A tyrosine on a β-strand, together with a phenylalanine in a nearby loop, gives an aromatic character to the site examined here on an IS30 family transposase from Gammaproteobacteria. The sequence used may be one domain of that protein. All structures and binding effects described below were predicted by computation, and none was measured.

Target sequence: MKNRVSIDDRPDIVDDKSRSGDWEIDSVIGKGHSGALVTIVERVTKYTVSAQVNSKSAADVTKATINLLNPFKDIVHTITADNGKEFSYHEKISQALSAEVYFAHPYSSWERGVK

Starting nanobody (VHH), 126 residues: QVQLQESGGGLVAAGGSLRLSCAASGNTSSILMMGWYRQAPGKERELVASIYINGRTNYADSVKGRFTISRDNAKNTVYLAMASLKPEDTAVYYCAALGGSADVTTGNLEELYNYWGQGTQVTVSS

Computed backbone of the complex, before any changes:
């Protein structure tokens, strides 16, 4: 994944949960079942948006992410994701939402925080 | 769940002012955004103003400069101060909130609002 920004570079205010507008994104990819679910959670309020997509492709996940967060683009500060290939177009997400995208270290679920 | 209660509607002469209130109760810590919508007879419901938890506001072009949305976090209450009212402002005004979760395939802001008040009538006489 090109140009990924590590969670280590994420501002401390995101960990503090002292503001709204810091989101976590997850995609649940059901191999052997059609489609995938993109889920995005605001870290402070636990407000959750989700959309079913036809595939786990980077294109489908990117479109869904932008569509889901577009109503909030003026207050989206950061988006934190795991290192799935479906997030390969993270720079497009960042541009569309004027937001910083950060990535967890491989196989480290503690970096995403407790939901 | 979140419950919303509007108040402050009524009859007012053109050029007059009103202040609507929307009190939120229940799981209010889950609310990301609140707003006011209105629906005039025979028209589709339209956004009037919205306010995010961080204080950012948006207004419909038709009310900019005349209406002000504000929030009192201690009371979980959102206000709509309406000035220079016109007969075309006559409508039922609904308070709405975004909170909890939404399952959407495309983002339309109105469709994302999942809590709605019962509405309060505003009538502006000429």

Residues are numbered sequentially along each chain, without an antibody numbering scheme. Every replacement was made in the nanobody, and each candidate was compared with the best design so far, called the working design. The starting nanobody could not be placed reliably on the target, so its residues had no assignable contacts.

The first candidate, Leu32Arg + Tyr52Phe, put a charge in CDR1 and removed a hydroxyl from CDR2. It ranked lower than the starting design. Its placement was also uncertain, and the two effects could not be separated.

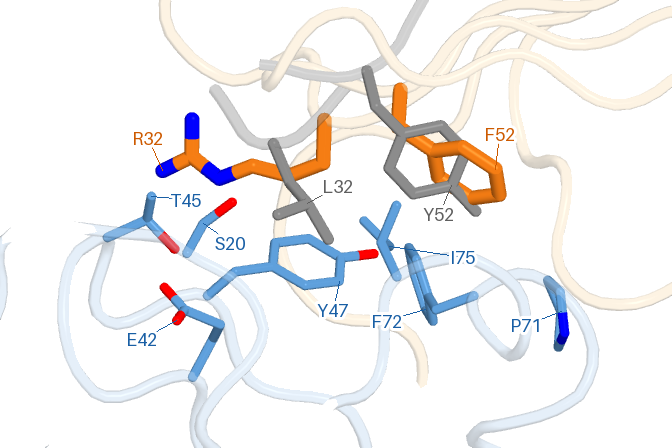
Leu32Arg + Tyr52Phe with target residues including Glu42, Tyr47, Phe72 and Ile75, showing old side chains in gray, new ones in orange and the target in blue. Throughout, dashed lines are the polar contacts of just the one model drawn; the text counts only contacts that most of the models share.

Gly99Arg gave a long, charged side chain to a CDR3 position that had none. The predicted effect was negative. No dependable binding mode emerged, so contacts could not explain the result.

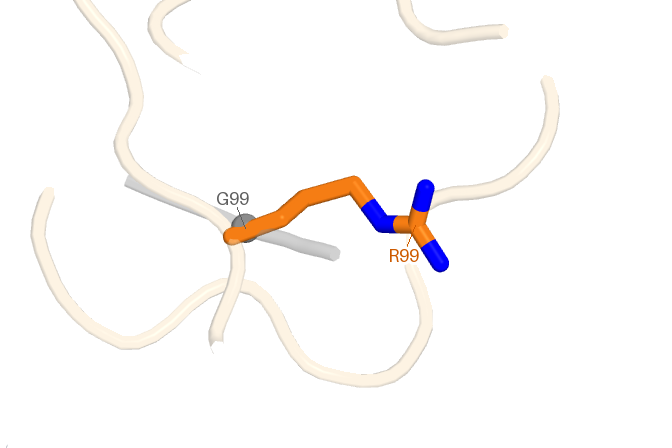
Gly99Arg, with the old binder laid onto the new pose and no target residue close enough to draw.

Gly99Pro + Leu112Gly restricted the backbone at one CDR3 position and freed it at another. The pair was expected to reduce affinity. With the complex still unresolved, either the rigid proline or the missing leucine could have been responsible.

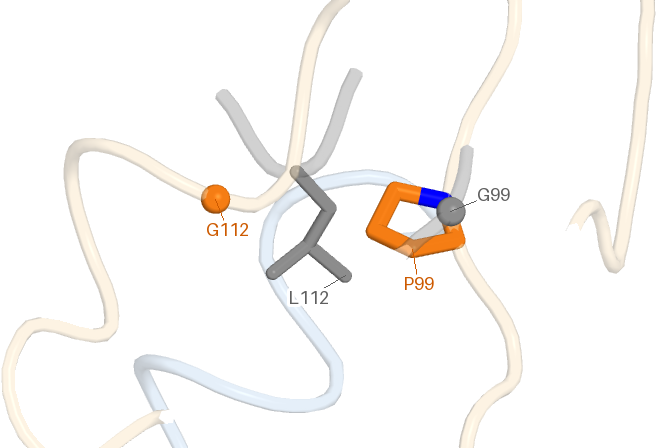
Gly99Pro + Leu112Gly, with the old binder laid onto the new pose and no target residue within drawing range.

Leu32Lys + Ser101His introduced an amine in CDR1 and an imidazole in CDR3. This gave a predicted loss, again without a trustworthy placement. Both candidates with a positive charge at position 32 thus fell behind, although neither tested it alone.

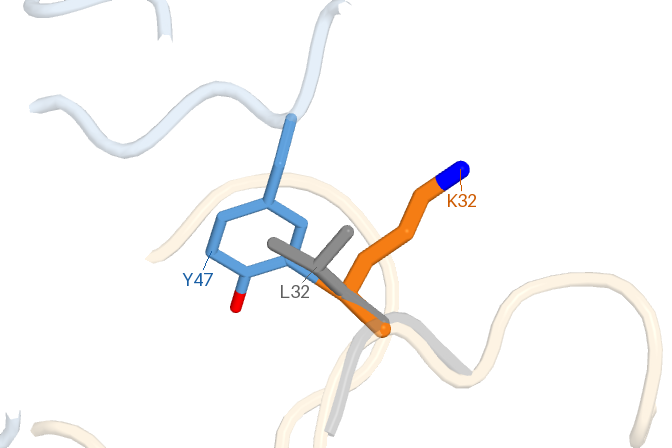
Leu32Lys near target Tyr47, with the old binder laid onto the new pose.

Ser29Asp + Gly100Glu added negative charge to CDR1 and CDR3. The candidate was predicted to diminish binding, and its position on the target was too uncertain to suggest why.

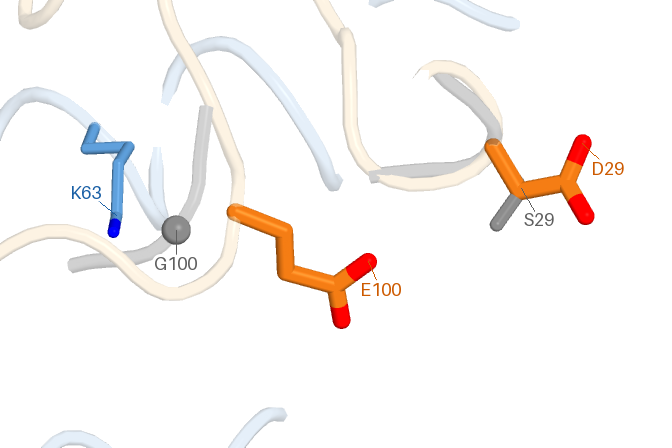
Ser29Asp + Gly100Glu with target Lys63, the old binder being laid onto the new pose.

Leu98Arg exchanged a hydrophobic side chain near the start of CDR3 for a longer, charged one. It ranked lower and yielded no reliable contacts, leaving the starting sequence as the working design.

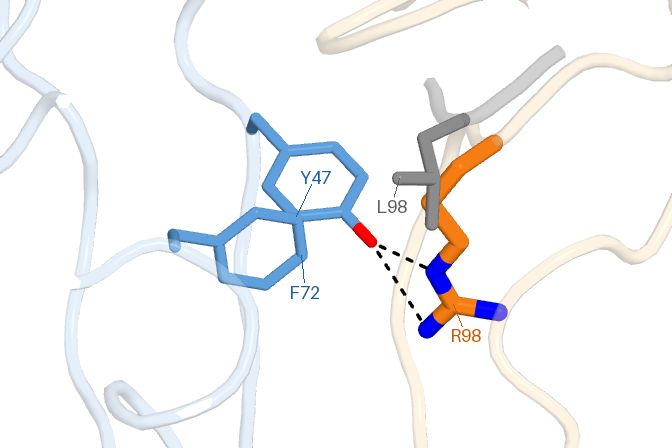
Leu98Arg with target Tyr47 and Phe72.

Arg56His shortened a CDR2 side chain that had no defined partner. It was expected to enhance affinity and became the working design. The nanobody now adopted a credible pose, with His56 against Asp74 in a target loop. A compact ring may have fitted there better than a flexible arginine, despite the latter's potential to pair with aspartate.

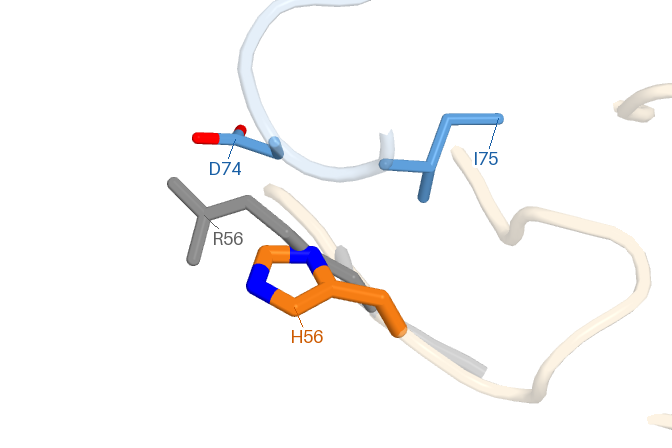
Arg56His with target Asp74 and Ile75.

Gly100Asp + Leu109Phe altered two CDR3 residues. Gly100 had formed a backbone-to-backbone hydrogen bond with target Thr48, and Leu109 had rested on target Pro71 and Phe72. The predicted loss was large, and the pose became unreliable. Aspartate may have disturbed the backbone pairing, or phenylalanine may have crowded the target loop.

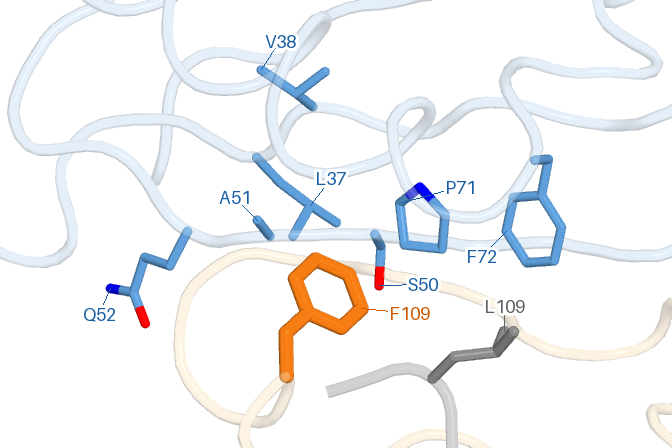
Leu109Phe laid onto the earlier design's pose, with target residues including Ser50, Ala51, Pro71 and Phe72.

Ser30Leu + Leu98Phe enlarged a CDR1 serine that grazed target Thr45 and a CDR3 leucine that lay against target Tyr47 and Phe72. The candidate ranked far lower and could not be positioned with confidence. Crowding beside the two target rings was plausible, but Ser30Leu may have contributed.

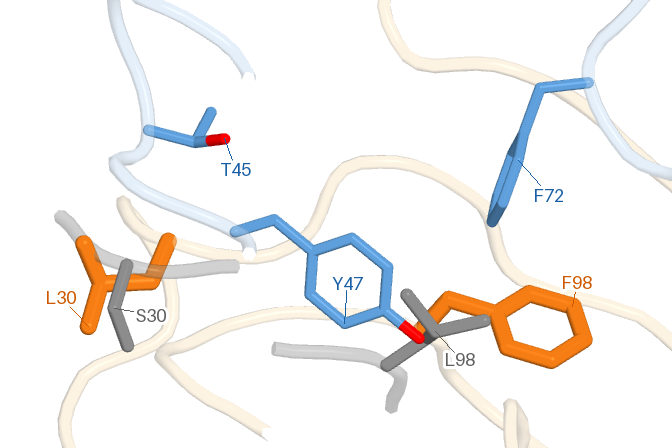
Ser30Leu + Leu98Phe with target Thr45, Tyr47 and Phe72.

Ser29Thr added a methyl group to a CDR1 residue that only brushed target Thr45. Predicted binding was essentially unchanged, and the replacement was not kept. Threonine made the same marginal contact, consistent with a position at the rim of the interface.

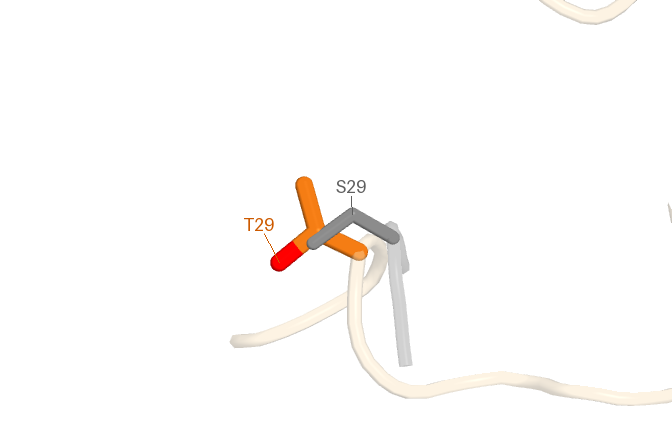
Ser29Thr, with no target residue near enough to be drawn.

Ala102Trp placed an indole on a CDR3 residue whose backbone was hydrogen-bonded to those of target Thr48 and Ser50. It was predicted to diminish binding sharply. No convincing pose remained, probably because so large a ring could not fit while the two backbones stayed paired.

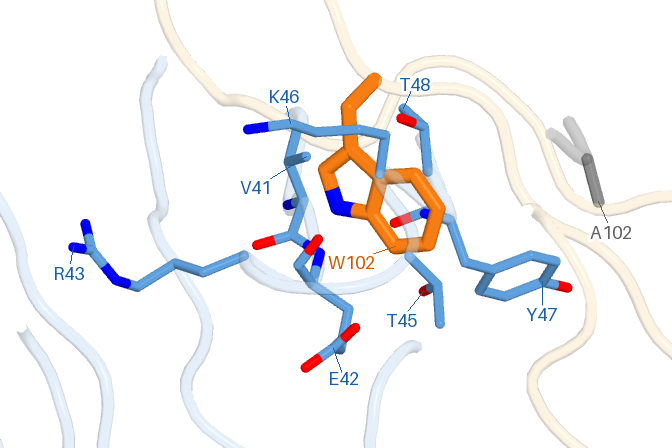
Ala102Trp laid onto the earlier design's pose, with target residues including Glu42, Lys46, Tyr47 and Thr48.

Tyr52Arg removed a CDR2 ring that had leaned on target Ile75. The predicted effect was negative, and the placement became doubtful. A charged, flexible side chain was presumably a poor partner for isoleucine.

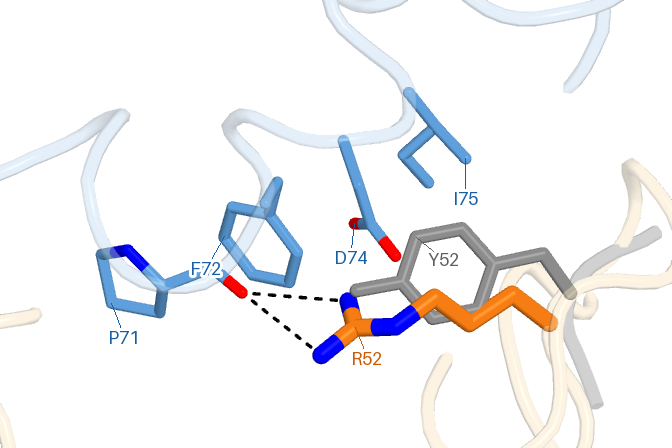
Tyr52Arg with target Pro71, Phe72, Asp74 and Ile75.

Gly99Ala added a methyl group where CDR3 lightly touched target Tyr47. The candidate ranked about level with the working design and was set aside. Alanine kept the faint contact, suggesting that a small side chain was tolerated, whereas the earlier arginine had not been.

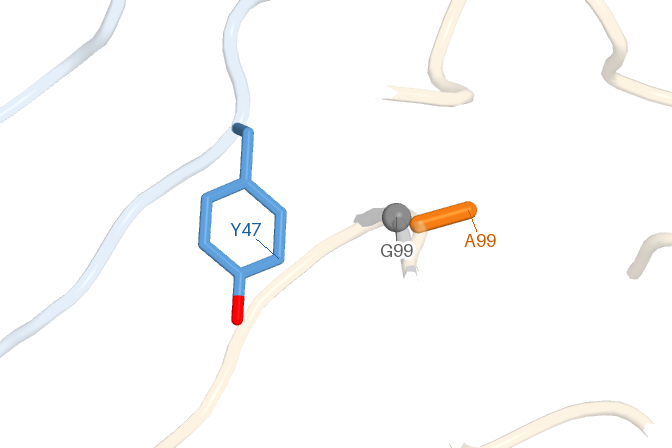
Gly99Ala with target Tyr47.

Leu109Val shortened the CDR3 side chain covering target Pro71 and Phe72. This was expected to reduce affinity. The model no longer settled on a binding mode, perhaps because valine, although hydrophobic, lacked the reach of leucine.

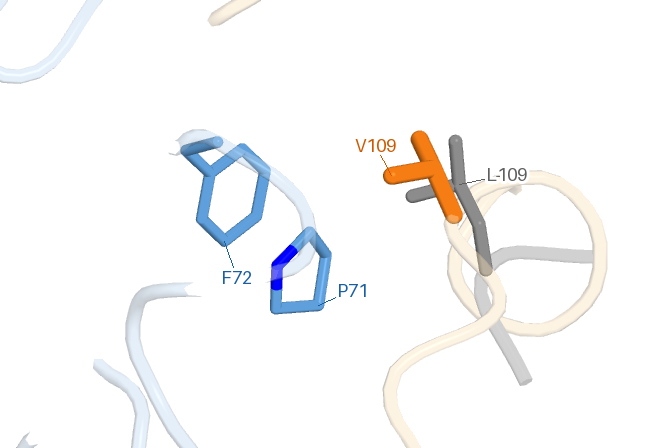
Leu109Val with target Pro71 and Phe72.

Tyr52Trp enlarged the CDR2 ring adjoining target Ile75. A predicted loss followed, with no secure placement. Since arginine and, in a pair, phenylalanine had also ranked lower, the position seemed to favor the particular shape and hydroxyl of tyrosine.

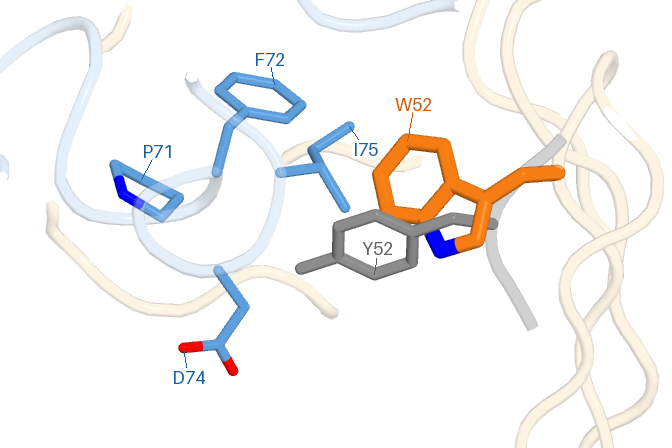
Tyr52Trp with target Pro71, Phe72, Asp74 and Ile75.

Leu98Gly removed the CDR3 side chain lying against target Tyr47 and Phe72. It was predicted to boost binding strongly and was carried forward alongside Arg56His. Gly98 itself only skimmed Tyr47, but other contacts shifted. Nanobody Asn54 met target Ile75, and the backbone of nanobody Leu112 formed a hydrogen bond to Tyr47, while nanobody Ser101 lost its packing against target Thr48. The freed space or added flexibility probably let CDR3 settle better around Tyr47, in keeping with the lower ranks of the arginine and phenylalanine candidates at position 98.

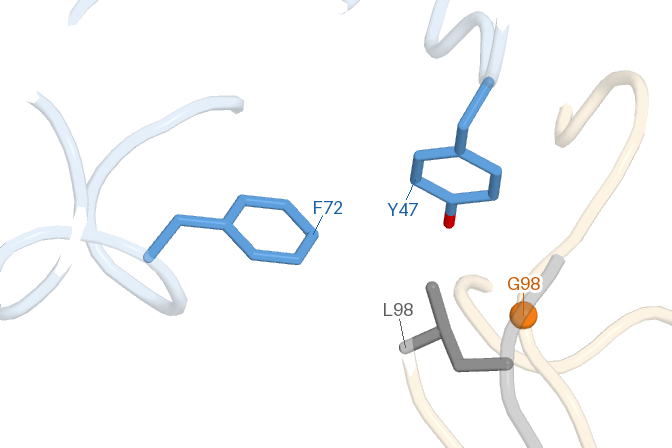
Leu98Gly with target Tyr47 and Phe72.

Ala102Val + Leu112Trp enlarged two CDR3 residues. Ala102 had touched target Tyr47 and paired through its backbone with Thr48 and Ser50. Leu112 had covered target Pro71 and Phe72 while making its backbone hydrogen bond to Tyr47. The predicted effect was positive, and both replacements were retained. Val102 preserved the contacts of alanine and reached target Val49, apparently filling a space too small for tryptophan. Trp112 preserved those of leucine, packed against Leu68 in a target helix and donated a hydrogen bond to that residue's backbone. Nanobody Asn54 lost its contact with Ile75, and nanobody Asp103 lost a hydrogen bond to Ser50. The added hydrophobic contact probably outweighed these losses, although neither replacement was tested alone.

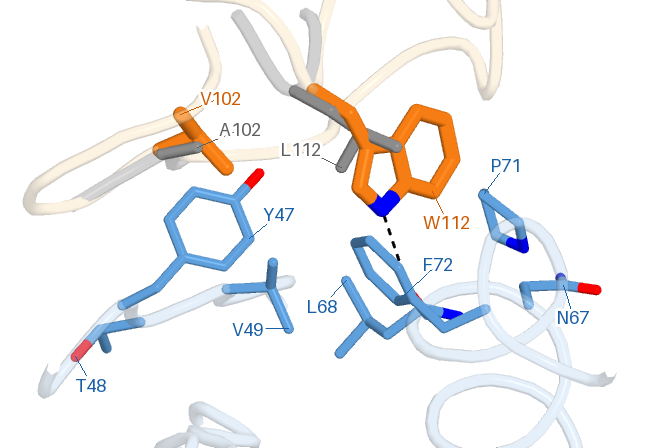
Ala102Val + Leu112Trp with target residues including Tyr47, Val49, Leu68, Pro71 and Phe72.

The best design overall was therefore Arg56His + Leu98Gly + Ala102Val + Leu112Trp. It ranked far higher than the starting nanobody, and its interface was predicted with confidence.

Final sequence: QVQLQESGGGLVAAGGSLRLSCAASGNTSSILMMGWYRQAPGKERELVASIYINGHTNYADSVKGRFTISRDNAKNTVYLAMASLKPEDTAVYYCAAGGGSVDVTTGNLEEWYNYWGQGTQVTVSS

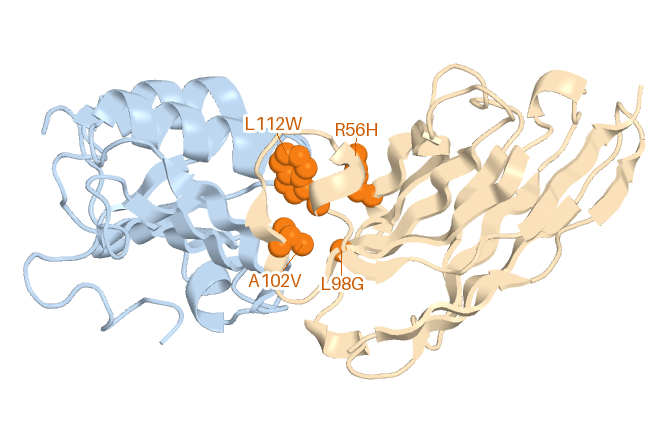
The final complex, with the target in pale blue, the nanobody in pale orange and side chains that differ from the start as orange spheres.

On this target, the predictions favored a binder that paired with a strand and covered the hydrophobic patch beside it. The backbones of CDR3 Gly100, Val102 and Val104 were hydrogen-bonded to the target backbone at Thr48 and Ser50. This stretch was suited by glycine at position 100 and modest hydrophobic side chains at 102 and 104, which met target Tyr47, Val49 and Leu68.

Around target Tyr47, Pro71 and Phe72, the predictions favored nonpolar and aromatic partners. Nanobody Leu32 contacted Tyr47 and Phe72, as well as Trp23 and Glu42, while Met33 lay on Phe72 and Leu109 on Pro71. Trp112 bridged the target helix and loop. Nanobody Tyr52 packed against Phe72 and Ile75 and was hydrogen-bonded to the backbone of Pro71, which may explain the preference for its hydroxyl. His56 lay against Ile75 in the final model. Position 98 did best with no side chain, and position 99 with glycine or alanine.

The predictions disfavored large side chains at nanobody positions 98, 99 and 102, arginine or tryptophan at 52, and shortening Leu109 to valine. Positive charge at 32 and negative charge at 100 also appeared unfavorable, although that evidence came only from paired replacements.